Student: The target is the intermembrane transport lipoprotein PqiC from Escherichia coli: CSSGEINKNYYQLPVVQSGTQSTASQGNRLLWVEQVTVPDYLAGNGVVYQTSDVKYVIANNNLWASPLDQQLRNTLVANLSTQLPGWVVASQPLGSAQDTLNVTVTEFNGRYDGKVIVSGEWLLNHQGQLIKRPFRLEGVQTQDGYDEMVKVLAGVWSQEAASIAQEIKRLP

The starting design is a 67-residue minibinder: SRERAMRYFREVLGRRSAAEIERLLERRSPNWPEELLRELGLESAEEARRLLREYAREVRERERRAQ

Structure prediction before any mutation:
């Protein structure tokens, strides 16, 4: 009965490669990933688990090592950089000819039925044209625990990054 | 407690077939964070899995009676 000793786990989303990879960050096409925002229930330190259609628990002992919105932006920049040859992708402004990407995440959690959910929408300003796309992606957690949950979440987030990259590649 | 756990399963899995619930169990169970276990008055994920199997059997029996 050693209940007086509480160990906390701190999680950082890994960068998960899920498409064509490029190490070159060169080119004349510029993308500023300006902001990734999360709702208040995701903005705290605890990893979030959905227990019913309307209820969540926020973990007391399984925490994000840094703010989730910052982790999402940083991993998104990393994933897009590897998947967009000929683009320079950054988390800071690049210049007046840049495209801008803003992402609003609405769900980023495990769920009582063994799934993880990543949902939201993104808004791209491409040379004055606004392109807005919703997303709702699922992953399957096959082991108990927050370690697996975080890994599956990162993989699903990488799938969304790949989807964004494919749409950007189609732009004139 | 068993009663709270069964009420919870009916609330969140009541629209699922026995087959769907059994597939959740085959995935080595849904993730059961300690906060949920405490809310349900359960001591472990093993206890929760055992009760979910019991719930699945109840659902399967209900399905058989409806045939």
């Amino acid at each position: 009965c050693s209940s007086g000793e509480i160990n906390k786990n701190y999680y950082q989303l890994p960068v998960v490669q899920s498409g064509t990879q490029s190490t070159a960050s060169q080119g004349n096409r510029l993308l500023w990933v300006e902001q990734v925002t999360v709702p208040d229930y995701l903005a705290g330190n605890g990893v979030v688990y959905q227990t019913s259609d309307v209820k969540y628990v926020i973990a007391n002992n399984n925490l994000w090592a840094s703010p989730l919105d910052q982790q999402l932006r940083n991993t998104l920049v990393a994933n897009l950089s590897t998947q967009l040859p000929g683009w320079v992708v950054a988390s800071q402004p690049l210049g007046s000819a840049q495209d801008t990407l803003n992402v609003t995440v609405t769900e980023f959690n495990g769920r009582y039925d063994g799934k993880v959910i990543v949902s939201g929408e993104w808004l791209l300003n491409h040379q004055g044209q606004l392109i807005k796309r919703p997303f709702r992606l699922e992953g399957v957690q096959t082991q108990d625990g927050y370690d697996e949950m975080v890994k599956v979440l990162a993989g699903v987030w990488s799938q969304e990054a790949a989807s964004i990259a494919q749409e950007i590649k189609r732009l004139p | 407690s068993r009663e709270r756990a069964m009420r919870y399963f009916r609330e969140v899995l009541g629209r699922r077939s026995a087959a769907e619930i059994e597939r959740l169990l085959e995935r080595r169970s849904p993730n059961w964070p300690e906060e949920l276990l405490r809310e349900l008055g359960l001591e472990s994920a093993e206890e929760a899995r055992r009760l979910l199997r019991e719930y699945a059997r109840e659902v399967r029996e209900r399905e058989r009676r409806a045939q």

Where do they meet?

Tutor: The binder's first helix lies against target T51, S52 and Y112, and its second against D113 and V140. The following loop meets target Y49, G145 and Y146, and the third helix reaches V57, N60 and N61. None of these binders has been made or assayed, so every structure and outcome is computed.

Student: In the first round, does swapping Y to V at position 8 and V to D at position 12 enhance binding?

Tutor: No, predicted binding falls sharply. In the first helix, Y8 hydrogen-bonds to the target's T51 backbone, and V12 rests against target S52 and Y112. The variant cannot be placed reliably. Burying a charge may hurt, but so may losing the tyrosine.

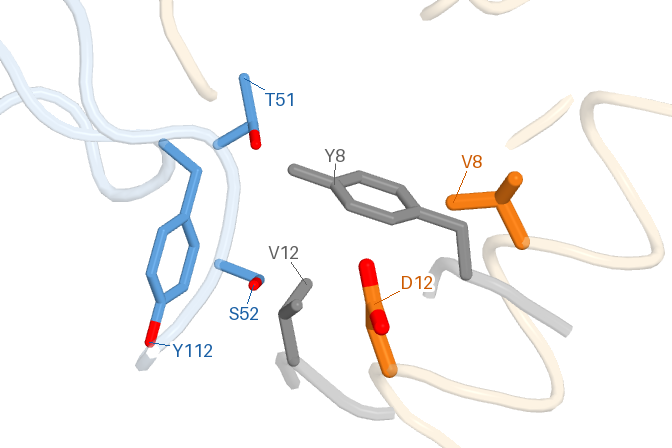
Y to V at position 8 and V to D at position 12, old side chains gray and new orange, with target T51, S52 and Y112 blue. In every panel, a dashed line is a polar contact in that particular model; the description keeps to bonds found in a majority of the models.

Student: Is the binder tighter or looser with R to Y at position 16, P to F at position 30 and N to I at position 31?

Tutor: Tighter, by prediction, and this becomes the working design. Y16 trades a salt bridge with target D113 for packing, and removes a positive charge near target R111. F30 leans on target Y112. I31 keeps the backbone hydrogen bond to target Y49, loses the bond to G145, and reaches Y146 and M149. Covering these largely nonpolar side chains plausibly helps, though no swap is isolated.

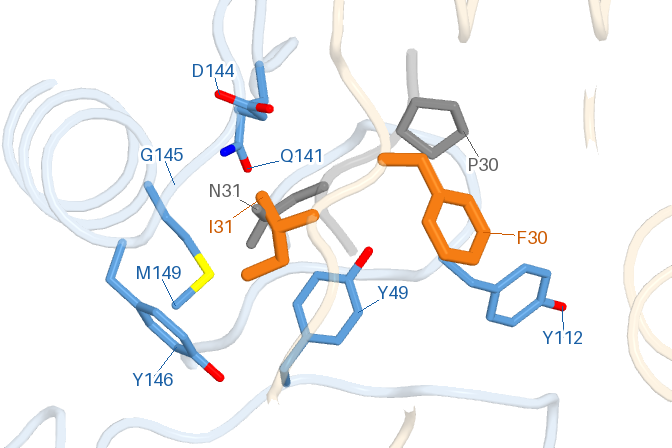
P to F at position 30 and N to I at position 31, with target Y49, Y112, Y146 and M149.

Student: How do R to T at position 27 and E to S at position 34 look for binding?

Tutor: Very poor; predicted binding deteriorates greatly, with no dependable pose. R27 only grazes target V140, T142 and Q143, while E34 hydrogen-bonds to target N61. Shorter side chains may not reach, though these few contacts hardly explain so large a loss.

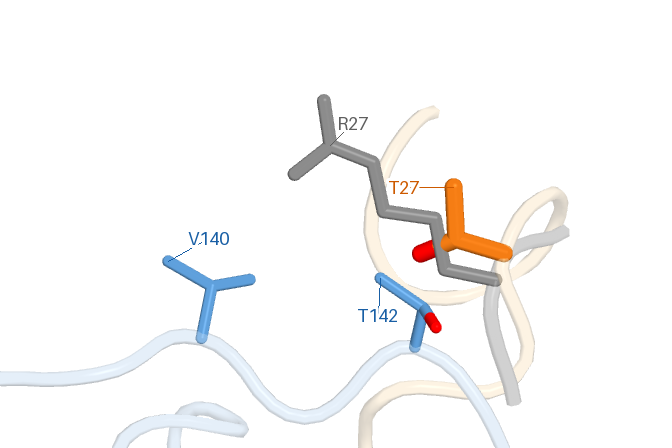
R to T at position 27, with target V140 and T142.

Student: Is complex formation favoured by Y to H at position 8 and E to L at position 11?

Tutor: Disfavoured, in the model. H8 loses tyrosine's hydrogen bond to target T51, and binder L36 also leaves T51. L11 gives up a faint contact with target S52. Histidine may be too short to stand in for tyrosine.

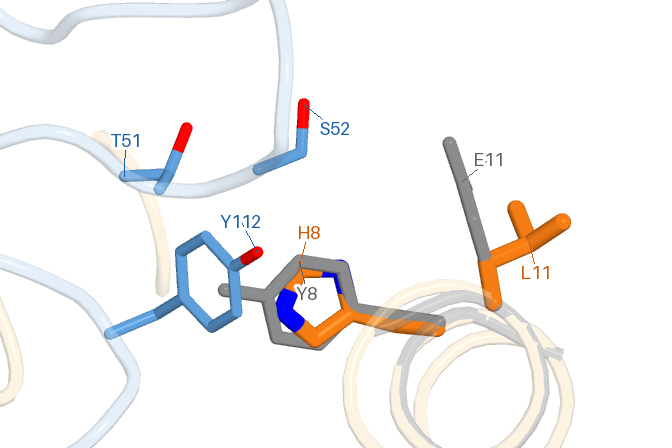
Y to H at position 8 and E to L at position 11, with target T51, S52 and Y112.

Student: Does combining E to Y at position 11, A to E at position 19, A to P at position 45 and V to A at position 59 enhance binding?

Tutor: No, predicted binding is about the same, so none is kept. Y11 settles against target S52, while Y8 stops packing against target T51, perhaps an even trade. The other three positions make no lasting target contact.

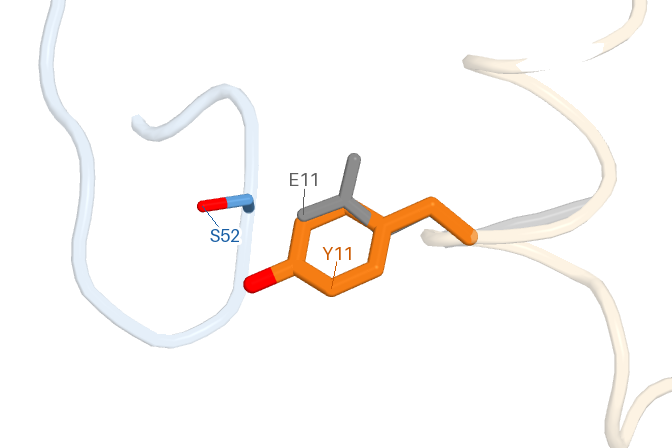
E to Y at position 11, with target S52.

Student: Tighter or looser with Y to V at position 16, F to D at position 30, I to F at position 31 and P to L at position 33?

Tutor: Far looser, as computed, with no reliable placement. The old residues cover target D113, Y112 and the patch around Y49. Aspartate brings charge to an aromatic contact, and removing proline may slacken the loop, but the four effects cannot be separated.

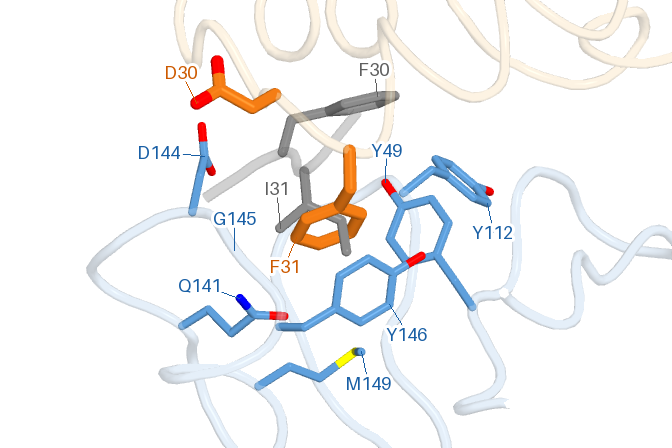
F to D at position 30 and I to F at position 31, with target Y49, Y112, D144 and M149.

Student: How do E to Y at position 11, L to F at position 13, W to F at position 32 and E to R at position 43 look?

Tutor: Promising: predicted binding improves, and all four join the working design. Y11 brushes target S52 and V54, F13 target Y112, and F32 target Y49, while R43 has no steady partner. F30 now packs against target Y49 and takes over I31's backbone bond to it. R27 gains packing on target V140, though Y8 and Y16 lose theirs. The benefit may come from the loop reseating.

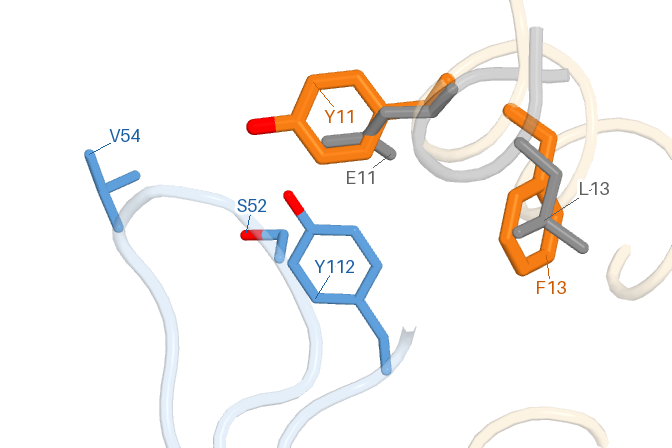
E to Y at position 11 and L to F at position 13, with target S52, V54 and Y112.

Student: Is the complex favoured by L to I at position 24 and R to E at position 38?

Tutor: Favoured, the prediction says, and both carry forward. I24 lies against target D113 as leucine does, and E38 drops a faint contact with target N60. Nearby, S29 gains packing and F30 a backbone hydrogen bond with target Q141, suggesting an indirect effect on the loop.

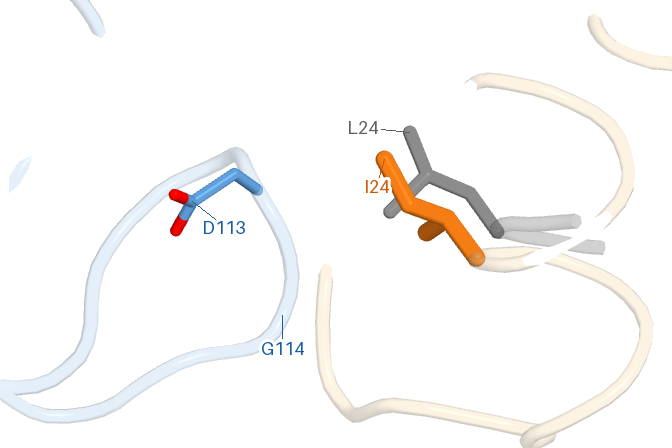
L to I at position 24, with target D113 and G114.

Student: Does reverting Y to E at position 11 and I to N at position 31 enhance binding?

Tutor: No, modelled binding is essentially unaltered, and the working design stands. E11 loosens the contact with target S52. I31 by now only skims the target, whereas N31 hydrogen-bonds to target Y49 and Y112. Losing the bonds from R28 and S29 to target D144 and Q141 may offset that.

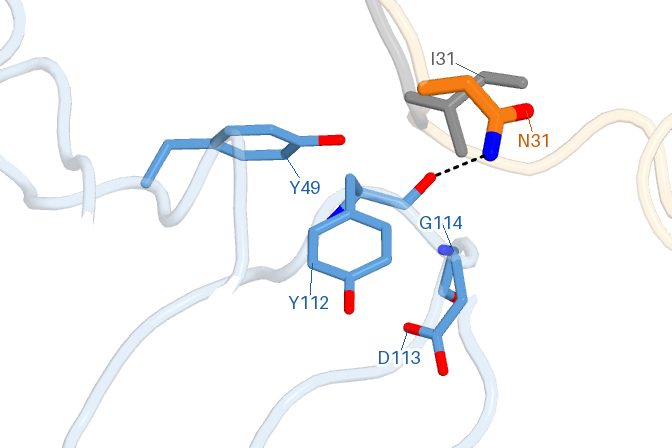
I to N at position 31, with target Y49, Y112, D113 and G114.

Student: Tighter or looser with Y to E at position 11, Y to S at position 16 and I to Y at position 31?

Tutor: Slightly looser, by prediction. Y31 lies on target D113 and G114, but binder positions 16 and 24 both let go of D113, and E11 only brushes target S52 and K55. The new ring seemingly falls short of replacing what is lost.

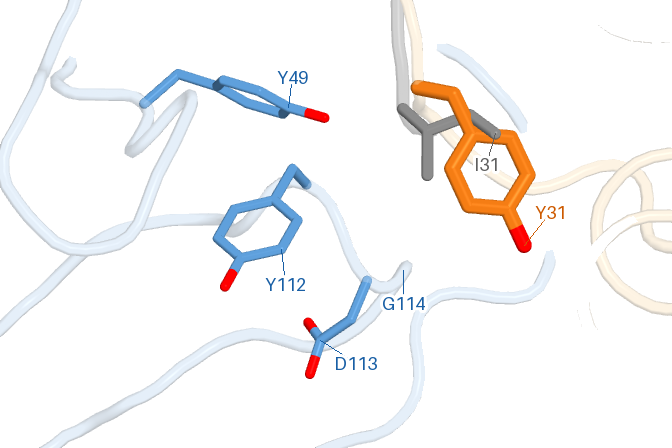
I to Y at position 31, with target Y49, Y112, D113 and G114.

Student: How does the round with I to R at position 24, F to W at position 30 and I to H at position 31 look?

Tutor: Poor; computed binding deteriorates. F30 nestles among target Y49, Q141, D144, G145, Y146 and M149. W30 leaves that pocket to bond with the target's Y112 backbone, and H31 moves in, perhaps too polar a substitute. R24 bonds to the target's D113 backbone but brings like charge near K115.

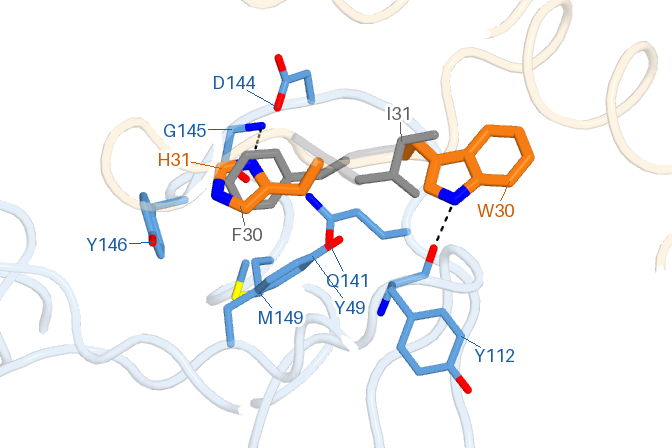
F to W at position 30 and I to H at position 31, with target Y49, Y112, Y146 and M149.

Student: Is complex formation favoured by F to Y at position 13 and F to W at position 30?

Tutor: Disfavoured, as modelled. Y13 exchanges packing on target Y112 for a hydrogen bond to its backbone. W30 occupies the pocket this time, but without the bond to target Q141, and R27, R28 and S29 each lose a contact. The larger ring may distort the loop, though Y13 could contribute.

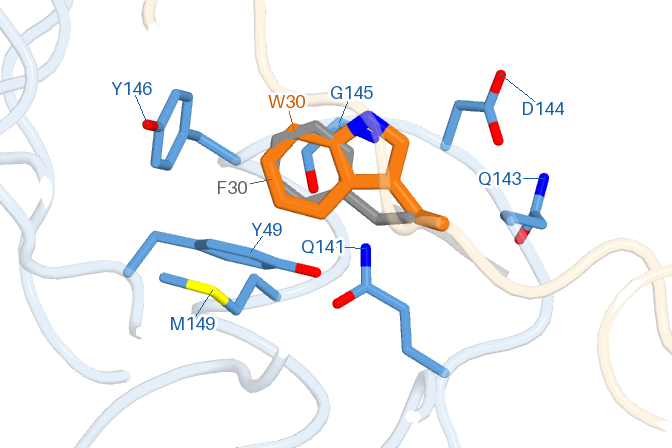
F to W at position 30, with target Y49, Q141, Y146 and M149.

Student: Do I to H at position 24, R to N at position 28 and E to W at position 35 enhance binding?

Tutor: No, they greatly reduce predicted binding, leaving the pose uncertain. I24 touches target D113, and R28 pairs backbones with target D144. E35 lies across target V57 and A59 while hydrogen-bonding to N60 and Y146, an arrangement bulky tryptophan probably cannot copy. Any of the three swaps could be responsible.

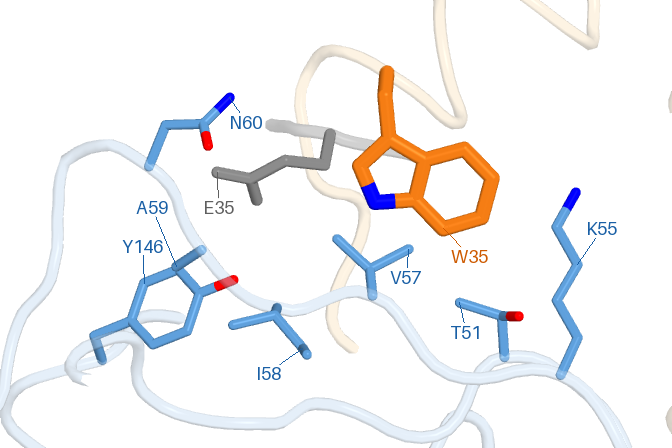
E to W at position 35, with target V57, A59, N60 and Y146.

Student: Tighter or looser with V to L at position 12, R to N at position 28, S to Q at position 29 and E to H at position 34?

Tutor: Much looser, in the prediction. L12 keeps valine's partners, but N28 loses the backbone bond to target D144, and H34 the bond to target N61. Q29 shifts from target Q141 toward V140, and F30 moves from target Y49 to Y112. The loop appears pulled out of position.

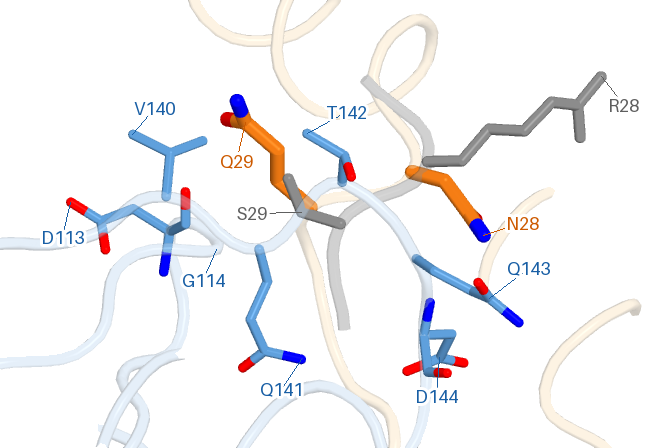
R to N at position 28 and S to Q at position 29, with target G114, V140, Q141 and D144.

Student: How do F to D at position 30 and P to L at position 33 look?

Tutor: Very poor; expected binding drops steeply, and no trustworthy pose emerges. F30 and P33 both press against target Y49 and Y146. Aspartate would leave the pocket unfilled and put negative charge near target D144, while leucine lacks proline's rigidity. Neither swap appears without the other.

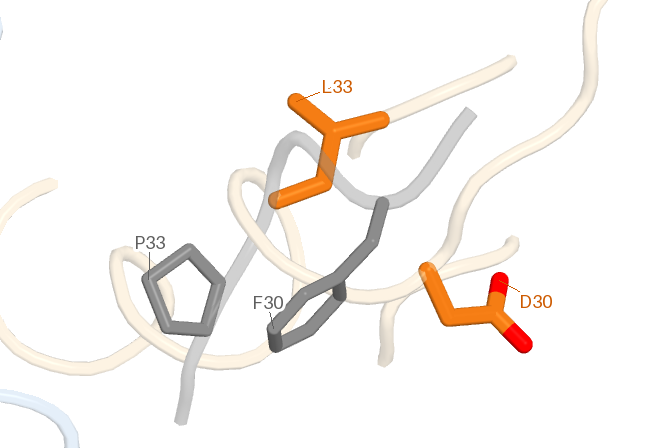
F to D at position 30 and P to L at position 33, with the old binder laid onto the new pose.

Student: Is the complex favoured by I to L at position 24, S to G at position 29, F to I at position 30 and A to P at position 45?

Tutor: Disfavoured, as computed. L24 still meets target D113, and position 45 loses only a glancing contact. G29 gives up serine's hold on target G114 and Q141, and I30 scarcely reaches the pocket. Although I31 picks up target Y49, P33 and E35 lose target Y146. A flexible glycine and a smaller anchor probably seat the loop less well.

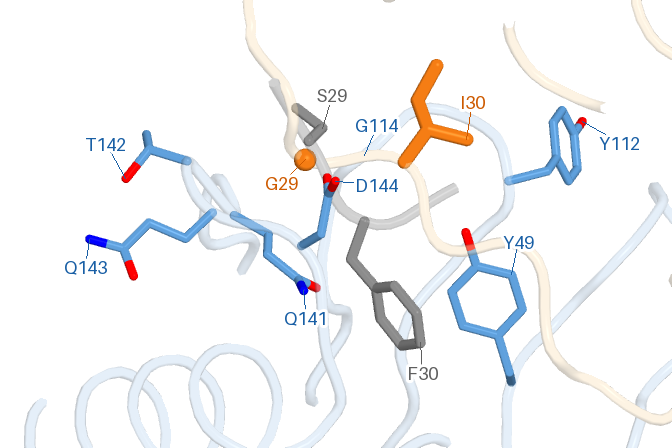
S to G at position 29 and F to I at position 30, with target Y49, G114, Q141 and D144.

Student: Which design comes out best overall?

Tutor: The working design from round eight, predicted to bind far better than the start, with a confidently modelled interface: SRERAMRYFRYVFGRYSAAEIERILERRSFIFPEELLEELGLRSAEEARRLLREYAREVRERERRAQ

Its new residues are Y11, F13, Y16, I24, F30, I31, F32, E38 and R43.

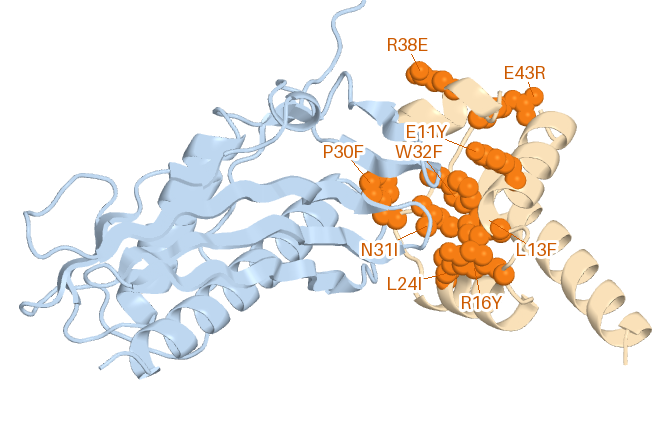
The final complex, target pale blue and binder pale orange, with side chains that differ from the start as orange spheres.

Student: So what does this target want from a binder?

Tutor: The predictions favour phenylalanine at binder position 30, against target Y49, Y146 and M149, flanked by a small polar S29 and a rigid P33, with loop hydrogen bonds to target Q141 and D144. Around that, they favour Y8 bonding to target T51, nonpolar residues at 12 and 13 against target Y112, packing from 16 and 24 on target D113, and glutamates at 34 and 35 bonding to target N61, N60 and Y146. Positions 11 and 31 seem more tolerant.

They disfavour variants with aspartate at 12 or 30, tryptophan or isoleucine at 30, or replacements for R27, R28, P33, E34 or E35. Since the swaps always come in groups, each single-position preference remains an inference.